Sequence changes in a nanobody against a bacterial anti-sigma factor antagonist

The target is a bacterial anti-sigma factor antagonist: MENKLKVKVSLIDDKICVLTIFGELTIFSNDFDLFVKEVNAYMKMGIFRFILDLTNLNYIDSSGIGVIIRLATNASKHNTKIITICNNAQVLRIFSVSNIDKILKFVKSVNEGLEFYNNDQGVSQ

The starting nanobody, numbered sequentially along its chain, is: DVQLQASGGGSVQAGGSLRLSCVASQNVSDFKLLGWYRQVPGSQRERVALILKEFIRYAGSVEGRFTISRDNAKNSIYLQMNNLKPEDSAVYYCRAYKKPFYWGQGTQVTVSS

The two are predicted to dock like this:
Amino acid sequence: MENKLKVKVSLIDDKICVLTIFGELTIFSNDFDLFVKEVNAYMKMGIFRFILDLTNLNYIDSSGIGVIIRLATNASKHNTKIITICNNAQVLRIFSVSNIDKILKFVKSVNEGLEFYNNDQGVSQ
Amino acid sequence: DVQLQASGGGSVQAGGSLRLSCVASQNVSDFKLLGWYRQVPGSQRERVALILKEFIRYAGSVEGRFTISRDNAKNSIYLQMNNLKPEDSAVYYCRAYKKPFYWGQGTQVTVSS
């Protein structure tokens, strides 16, 4: 089904995790609990640079927002930000209402996210 | 330090099966992550199937068709791939984490229509 949660996971240079998220990221998504466990495992392994490709994300609830906040909090402890790609107006509105947009770094593509992590000392852009 | 040797790739027609093997130079029970990634030219390595200490995780596109397993006595992990589709064609890499991450050399899987 087009709204079923599906997540593609790529780990680049063992330092940057790209999460490409399709469908709906909610507490009711069948894959939600396993997705959370996988993400938590990566953070325990020392991964704190995440690129969230939400291009194909149709909806997110407060539980999904909680996961993003956890990722962002972990990144902040390492003096960086979570990179986000999102053009969906409804999802962006949910981010704005939740004030999460202020703790994310928005880019237009995964390559821009990779460039941010490879070049950025955390400030001038 | 840790060496992973992947094998079992090959060419098969759509609907067919293959079994990939990966032998580790250390006890596979010691790793916090074991699994398989795949890569097509021009793309990043994509997670296919993982054994994470307490659970198994599959990519949605392979769920129900692929099965990951572990044999501690042989220091090996396996990927049983059934009902193969042309979009499953890729170089498959085994992977392990025991600070740091380790990759095996790839094994090519080619599925013809």

All structures and effects described here come from computational prediction, and none has been measured.

The first trial makes the swap Y97I in the nanobody's CDR3. In the parent sequence, Y97 lies against M45, a helix residue of the target, and forms a hydrogen bond to its backbone. Computed binding goes down sharply. The model cannot place the variant reliably, so there are no new contacts to inspect. Isoleucine lacks both the ring and the hydroxyl of tyrosine, and either loss could matter.

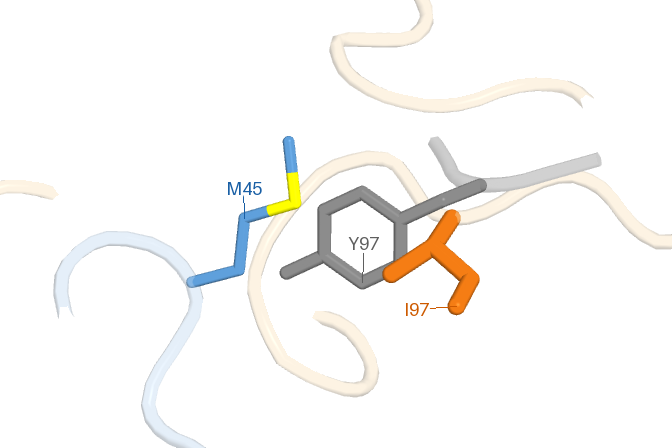
Y97I beside target M45, with the old side chain in gray, the new one in orange and the target's residues in blue. Only one of the repeated predictions is pictured each time, with dashes for its possible hydrogen bonds; some don't hold up in repeat predictions, and the text doesn't count them.

The next trial, Y97V, replaces the same tyrosine on target M45 with a smaller side chain. The predicted effect is strongly negative, and again no dependable binding arrangement emerges. Valine and isoleucine both branch at the beta carbon, which keeps their bulk near the backbone. Such a shape may be a poor substitute for a long, flat ring.

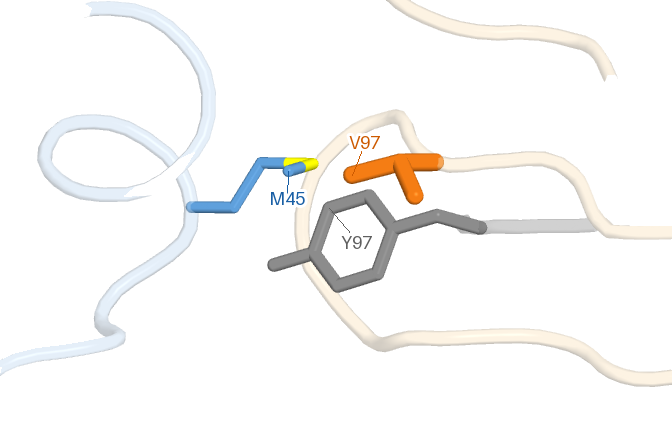
The Y97V swap, drawn with target M45.

With Y97F, the ring that meets target M45 stays, while the hydroxyl is removed. Predicted affinity is essentially unchanged. F97 still rests against M45, although the hydrogen bond is gone. This comparison separates the two features of tyrosine and suggests that the ring's contact matters more than the polar bond. With no clear gain, the parent sequence keeps Y97.

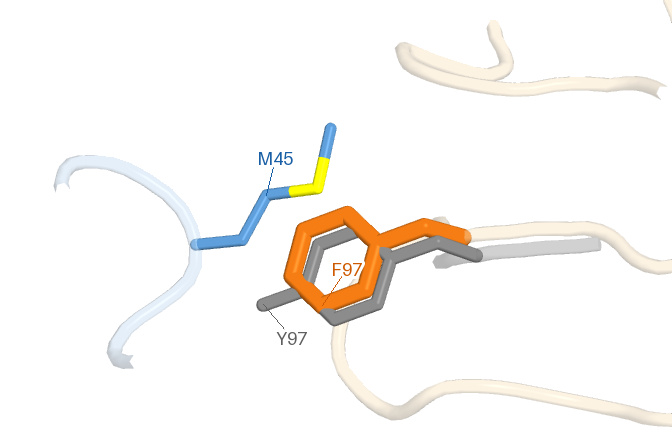
Y97F in close-up, next to target M45.

The fourth trial combines Y97V with F101Y, also in CDR3. Y97 contacts target M45, and F101 spans target L11, D14 and M45. The pair is disfavored by the calculation. V97 touches M45 without a hydrogen bond, and Y101 retains only the contact with D14, so the loop appears to cover less nonpolar surface. The decline is milder than with Y97V alone, but F101Y is not tested in the presence of Y97, and its effect there is unknown.

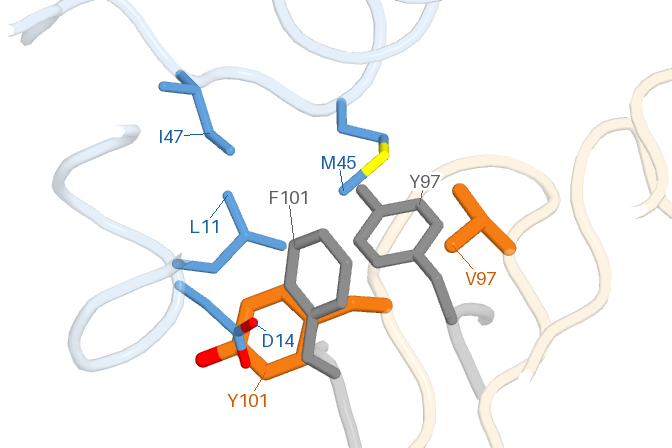
F101Y and Y97V, shown with target L11, D14, M45 and I47.

In CDR1, the swap L33A shortens a leucine that also leans on target M45. Computed binding stays about level. A33 still reaches M45, while other contacts shift. Nanobody Y37 meets target L11, and nanobody R45 forms a backbone hydrogen bond with that same residue. Nanobody L52 moves from target E38 to A41, and F101 leaves L11. These gains and losses may cancel, and the full leucine side chain seems dispensable. The parent sequence is retained.

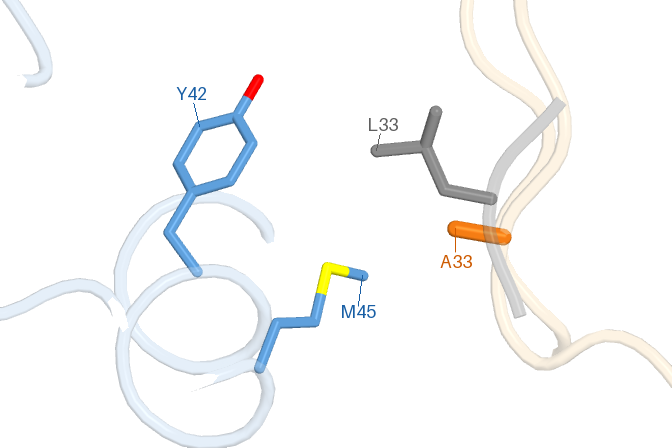
The L33A swap near target Y42 and M45.

The swap R57D reverses a charge in CDR2. R57 forms salt bridges with target D31 and E38 and lies along L34 and E38, all in a helical region. The change is predicted to destabilize the complex severely, and the model finds no trustworthy placement. The likely cause is electrostatic: aspartate removes both salt bridges and brings a negative charge toward two acidic residues.

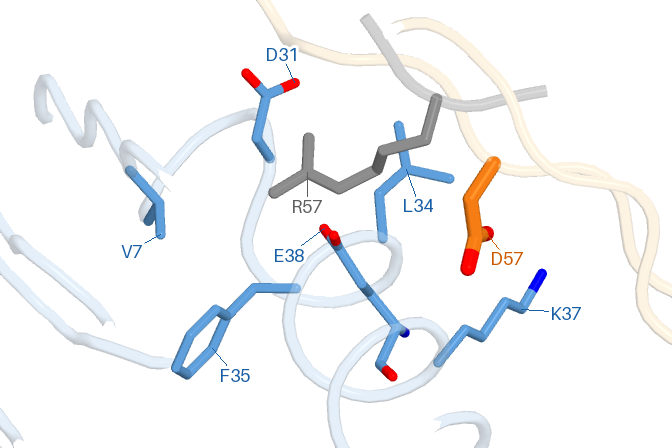
R57D among target V7, D31, L34, F35, K37 and E38.

Returning to CDR3, Y97E puts an acidic side chain in place of the tyrosine that lies on target M45 and bonds to its backbone. Predicted affinity is lower. E97 keeps a contact with M45 but loses the hydrogen bond. Nanobody Y37 gains a contact with target L11 and a hydrogen bond to Y42, and nanobody R45 pairs with the backbone of L11, while F101 loses L11. A carboxylate is probably a poor neighbor for methionine, and the added framework contacts do not make up the difference.

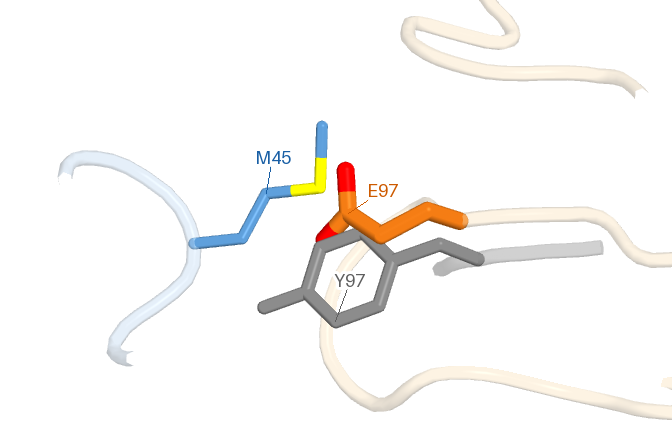
Position 97 with the Y97E swap, alongside target M45.

The eighth trial, R57L, exchanges the arginine that bridges target D31 and E38 and touches L34 for an uncharged side chain. Computed binding goes down. L57 contacts only E38, so both salt bridges and the contact with L34 are lost. The decline is smaller than with aspartate, as one would expect if removing an attraction costs less than replacing it with a repulsion.

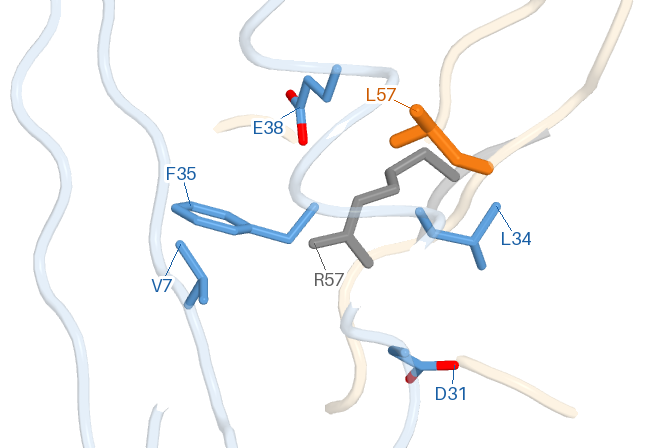
R57L, drawn with target V7, D31, L34, F35 and E38.

Two CDR2 swaps, L50I and R57V, are then made together. L50 only grazes target E38 and Y42, whereas R57 holds its two salt bridges and lies against L34 and E38. The predicted effect is roughly neutral. I50 remains at the fringe of the same residues, and V57 touches both L34 and E38, while nanobody E63 comes near the like-charged target D31. The salt bridges are therefore not indispensable in this model. Keeping the L34 contact, which L57 loses, may help, but the two swaps cannot be weighed separately here. Neither is carried forward.

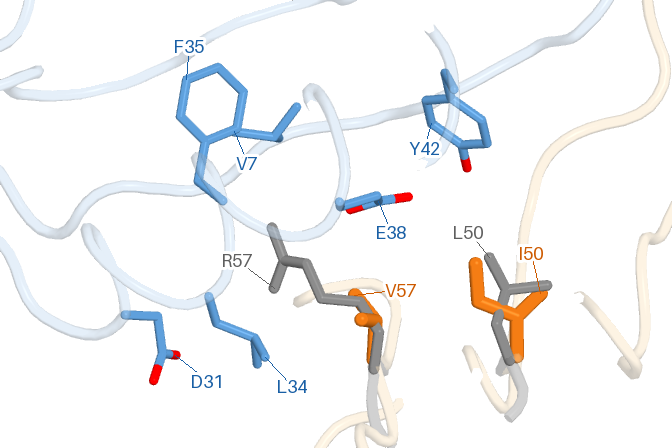
R57V and L50I, with target V7, D31, L34, F35, E38 and Y42.

The swap Y97L tries another aliphatic replacement for the tyrosine on target M45. The calculation disfavors it. L97 touches M45 without the hydrogen bond, and nanobody Y37 engages target L11 and Y42. However, nanobody L33 loses M45, F101 loses L11, and nanobody K32 approaches target K44, another positive charge. Leucine fares better than isoleucine or valine alone, perhaps because it branches farther from the backbone, but it does not seem to fill the ring's role in this setting.

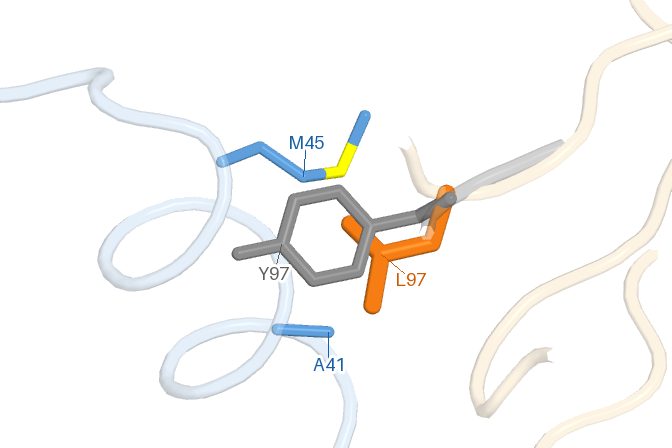
Y97L near target A41 and M45, with the old binder superimposed on the new pose.

The eleventh trial pairs L33Y with Y97L. In the parent sequence both positions contact target M45, and Y97 also bonds to its backbone. Predicted affinity is higher, and the double variant becomes the parent sequence. Y33 rests on target A41, and L97 lies against both Y42 and M45. Nanobody Y37 engages target L11 and Y42, nanobody R45 bonds to the backbone of L11, and F101 loses L11.

Those framework contacts also appear with Y97E, so they are unlikely to explain the gain by themselves. The more useful comparison is with Y97L alone, which shows that L33Y helps when leucine occupies position 97. A ring at position 33 may supply the coverage of the helix that is lost with the ring at 97. Whether L33Y would help without Y97L is untested.

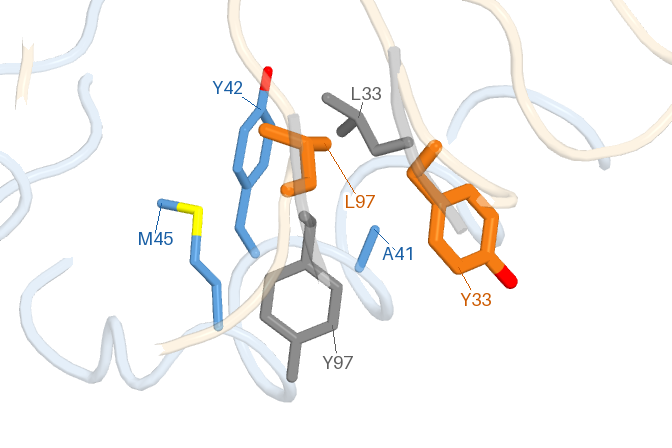
Y97L and L33Y with target A41, Y42 and M45, the old binder overlaid on the new pose.

In the new parent sequence, nanobody L50 sits against target E38, and the next trial makes the swap L50D. Computed binding falls steeply, with no reliable model of the complex. Aspartate would put a negative charge beside E38 and remove a nonpolar surface. As with R57D, repulsion from the acidic face of the helix is a plausible explanation.

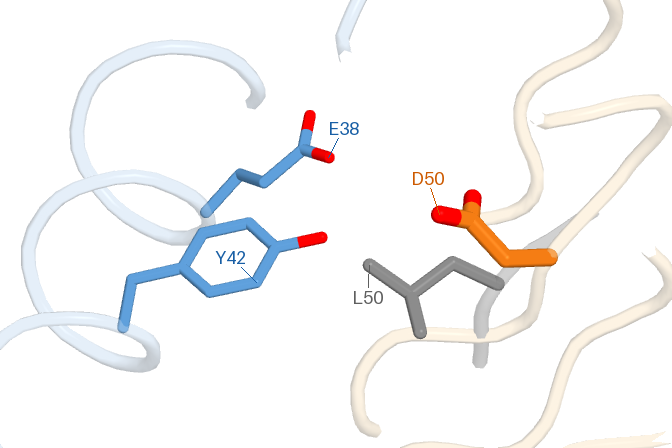
The L50D swap beside target E38 and Y42.

The swap K98R exchanges one basic residue for another in CDR3, where K98 makes only a glancing contact with target M45. It is predicted to stabilize the complex, and R98 joins the parent sequence. The arginine is just as peripheral to M45 as the lysine, so the contacts do not explain the improvement.

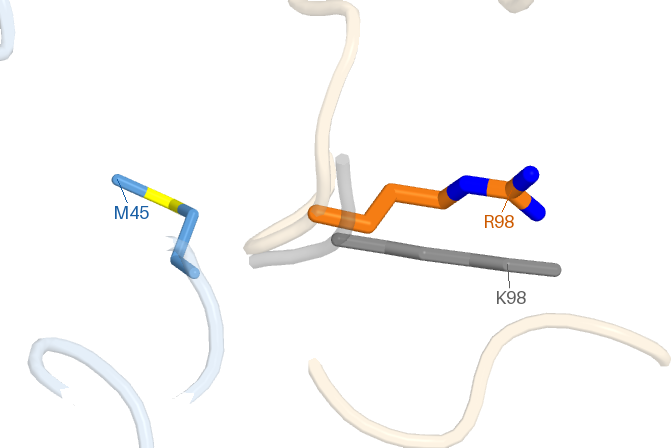
K98R in close-up, with target M45.

Next, L50I is tried alone, changing the shape of the side chain that rests on target E38 while keeping its size. The predicted effect is negative. I50 still touches E38, and the contacts offer no clear cause. Branching near the backbone may fit less well here. The earlier neutral trial with L50I also includes R57V and has a different parent sequence, so this preference may depend on context.

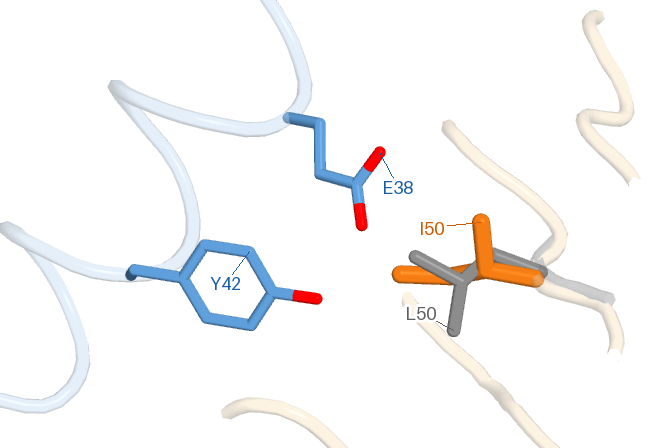
L50I, shown with target E38 and Y42.

In CDR1, K32R alters a lysine that has no persistent contact with the target. Predicted affinity hardly moves. R32 also stays clear of the target, as seems reasonable for a swap that preserves charge away from the interface. The parent sequence keeps K32.

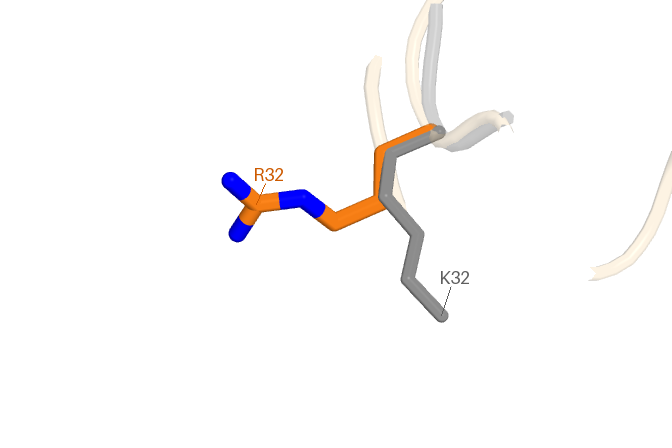
The K32R swap, with no target residue near enough to be drawn.

The swap L97D introduces a short acidic side chain where leucine lies against target Y42 and M45. It is strongly disfavored by the calculation. D97 retains M45 but loses Y42. Nanobody R95 also loses its salt bridge with target D14, while F101 gains a contact with I47. Together with Y97E, the result suggests that a negative charge is poorly suited to this largely nonpolar site.

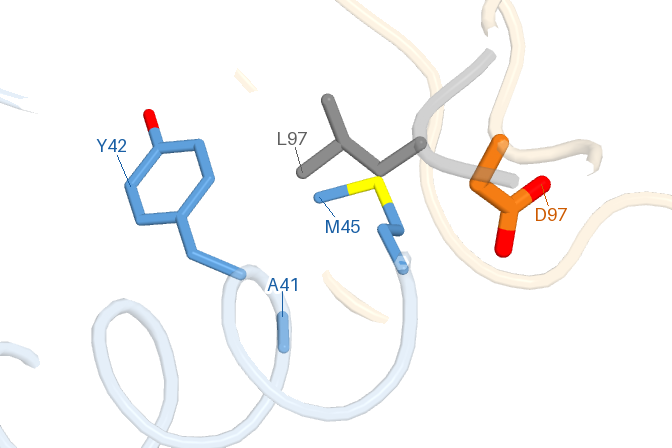
L97D among target A41, Y42 and M45.

The swap R95I replaces a CDR3 arginine that forms a salt bridge with D14, in a target loop, and touches M45. Computed binding goes up, and the swap enters the parent sequence. I95 itself only brushes target L11. Elsewhere, nanobody Y33 gains M45 and K99 forms a hydrogen bond to the backbone of target K44. Against these gains, nanobody Q44 loses target S10, L97 loses M45, and nanobody K53 approaches the like-charged K44.

The benefit is probably indirect, with the smaller, uncharged residue allowing the loops to settle differently on the helix. The result also suggests that losing the D14 salt bridge is not the main difficulty with L97D.

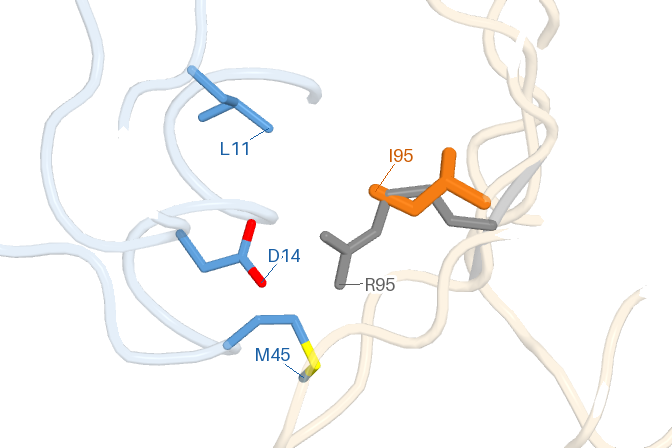
R95I, drawn with target L11, D14 and M45.

The best design carries L33Y, R95I, Y97L and K98R. Its predicted affinity is far higher than that of the starting nanobody, and its interface is modelled with confidence. Its sequence is: DVQLQASGGGSVQAGGSLRLSCVASQNVSDFKYLGWYRQVPGSQRERVALILKEFIRYAGSVEGRFTISRDNAKNSIYLQMNNLKPEDSAVYYCIALRKPFYWGQGTQVTVSS

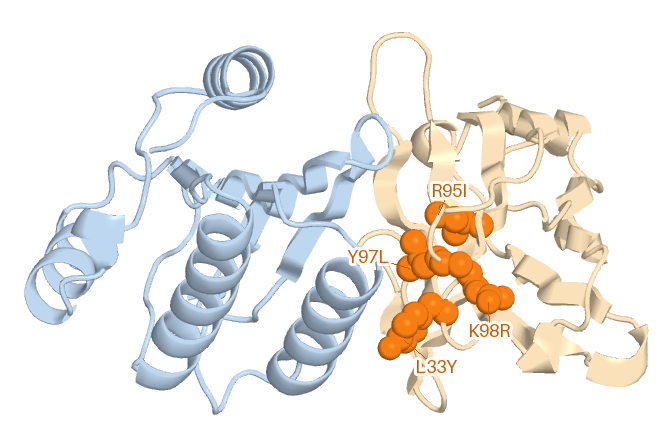
The whole final complex, with the target in pale blue, the nanobody in pale orange and the side chains that differ from the start as orange spheres.

For this target, the predictions favor nonpolar and aromatic coverage of the helix surface at A41, Y42 and M45. Position 97 of the nanobody works with an aromatic ring, or with leucine when Y33 accompanies it. Nanobody F101 extends the coverage to target L11, D14 and I47, and K99 contacts M45 and the backbone of K44. Isoleucine is preferred to arginine at position 95, despite the lost salt bridge, and arginine to lysine at 98, for reasons the contacts leave open.

On the acidic part of the helical surface, the predictions favor leucine at nanobody position 50 and retaining R57, which pairs with target D31 and E38, although valine at 57 is tolerated alongside I50. Nanobody L52 and F55 add contacts around target L34, K37 and E38. The framework also takes part in the modelled interface, though no trial varies it: R45 and R47 bond to the target's strand backbone at V7, V9 and L11, Y37 bonds to Y42, and W103 to D14.

The changes to avoid, according to the calculation, are acidic side chains at nanobody positions 50, 57 and 97, and isoleucine or valine in place of the ring at 97. A swap that is disfavored alone can still be useful with a suitable neighbor, so positions 33 and 97 are best chosen together.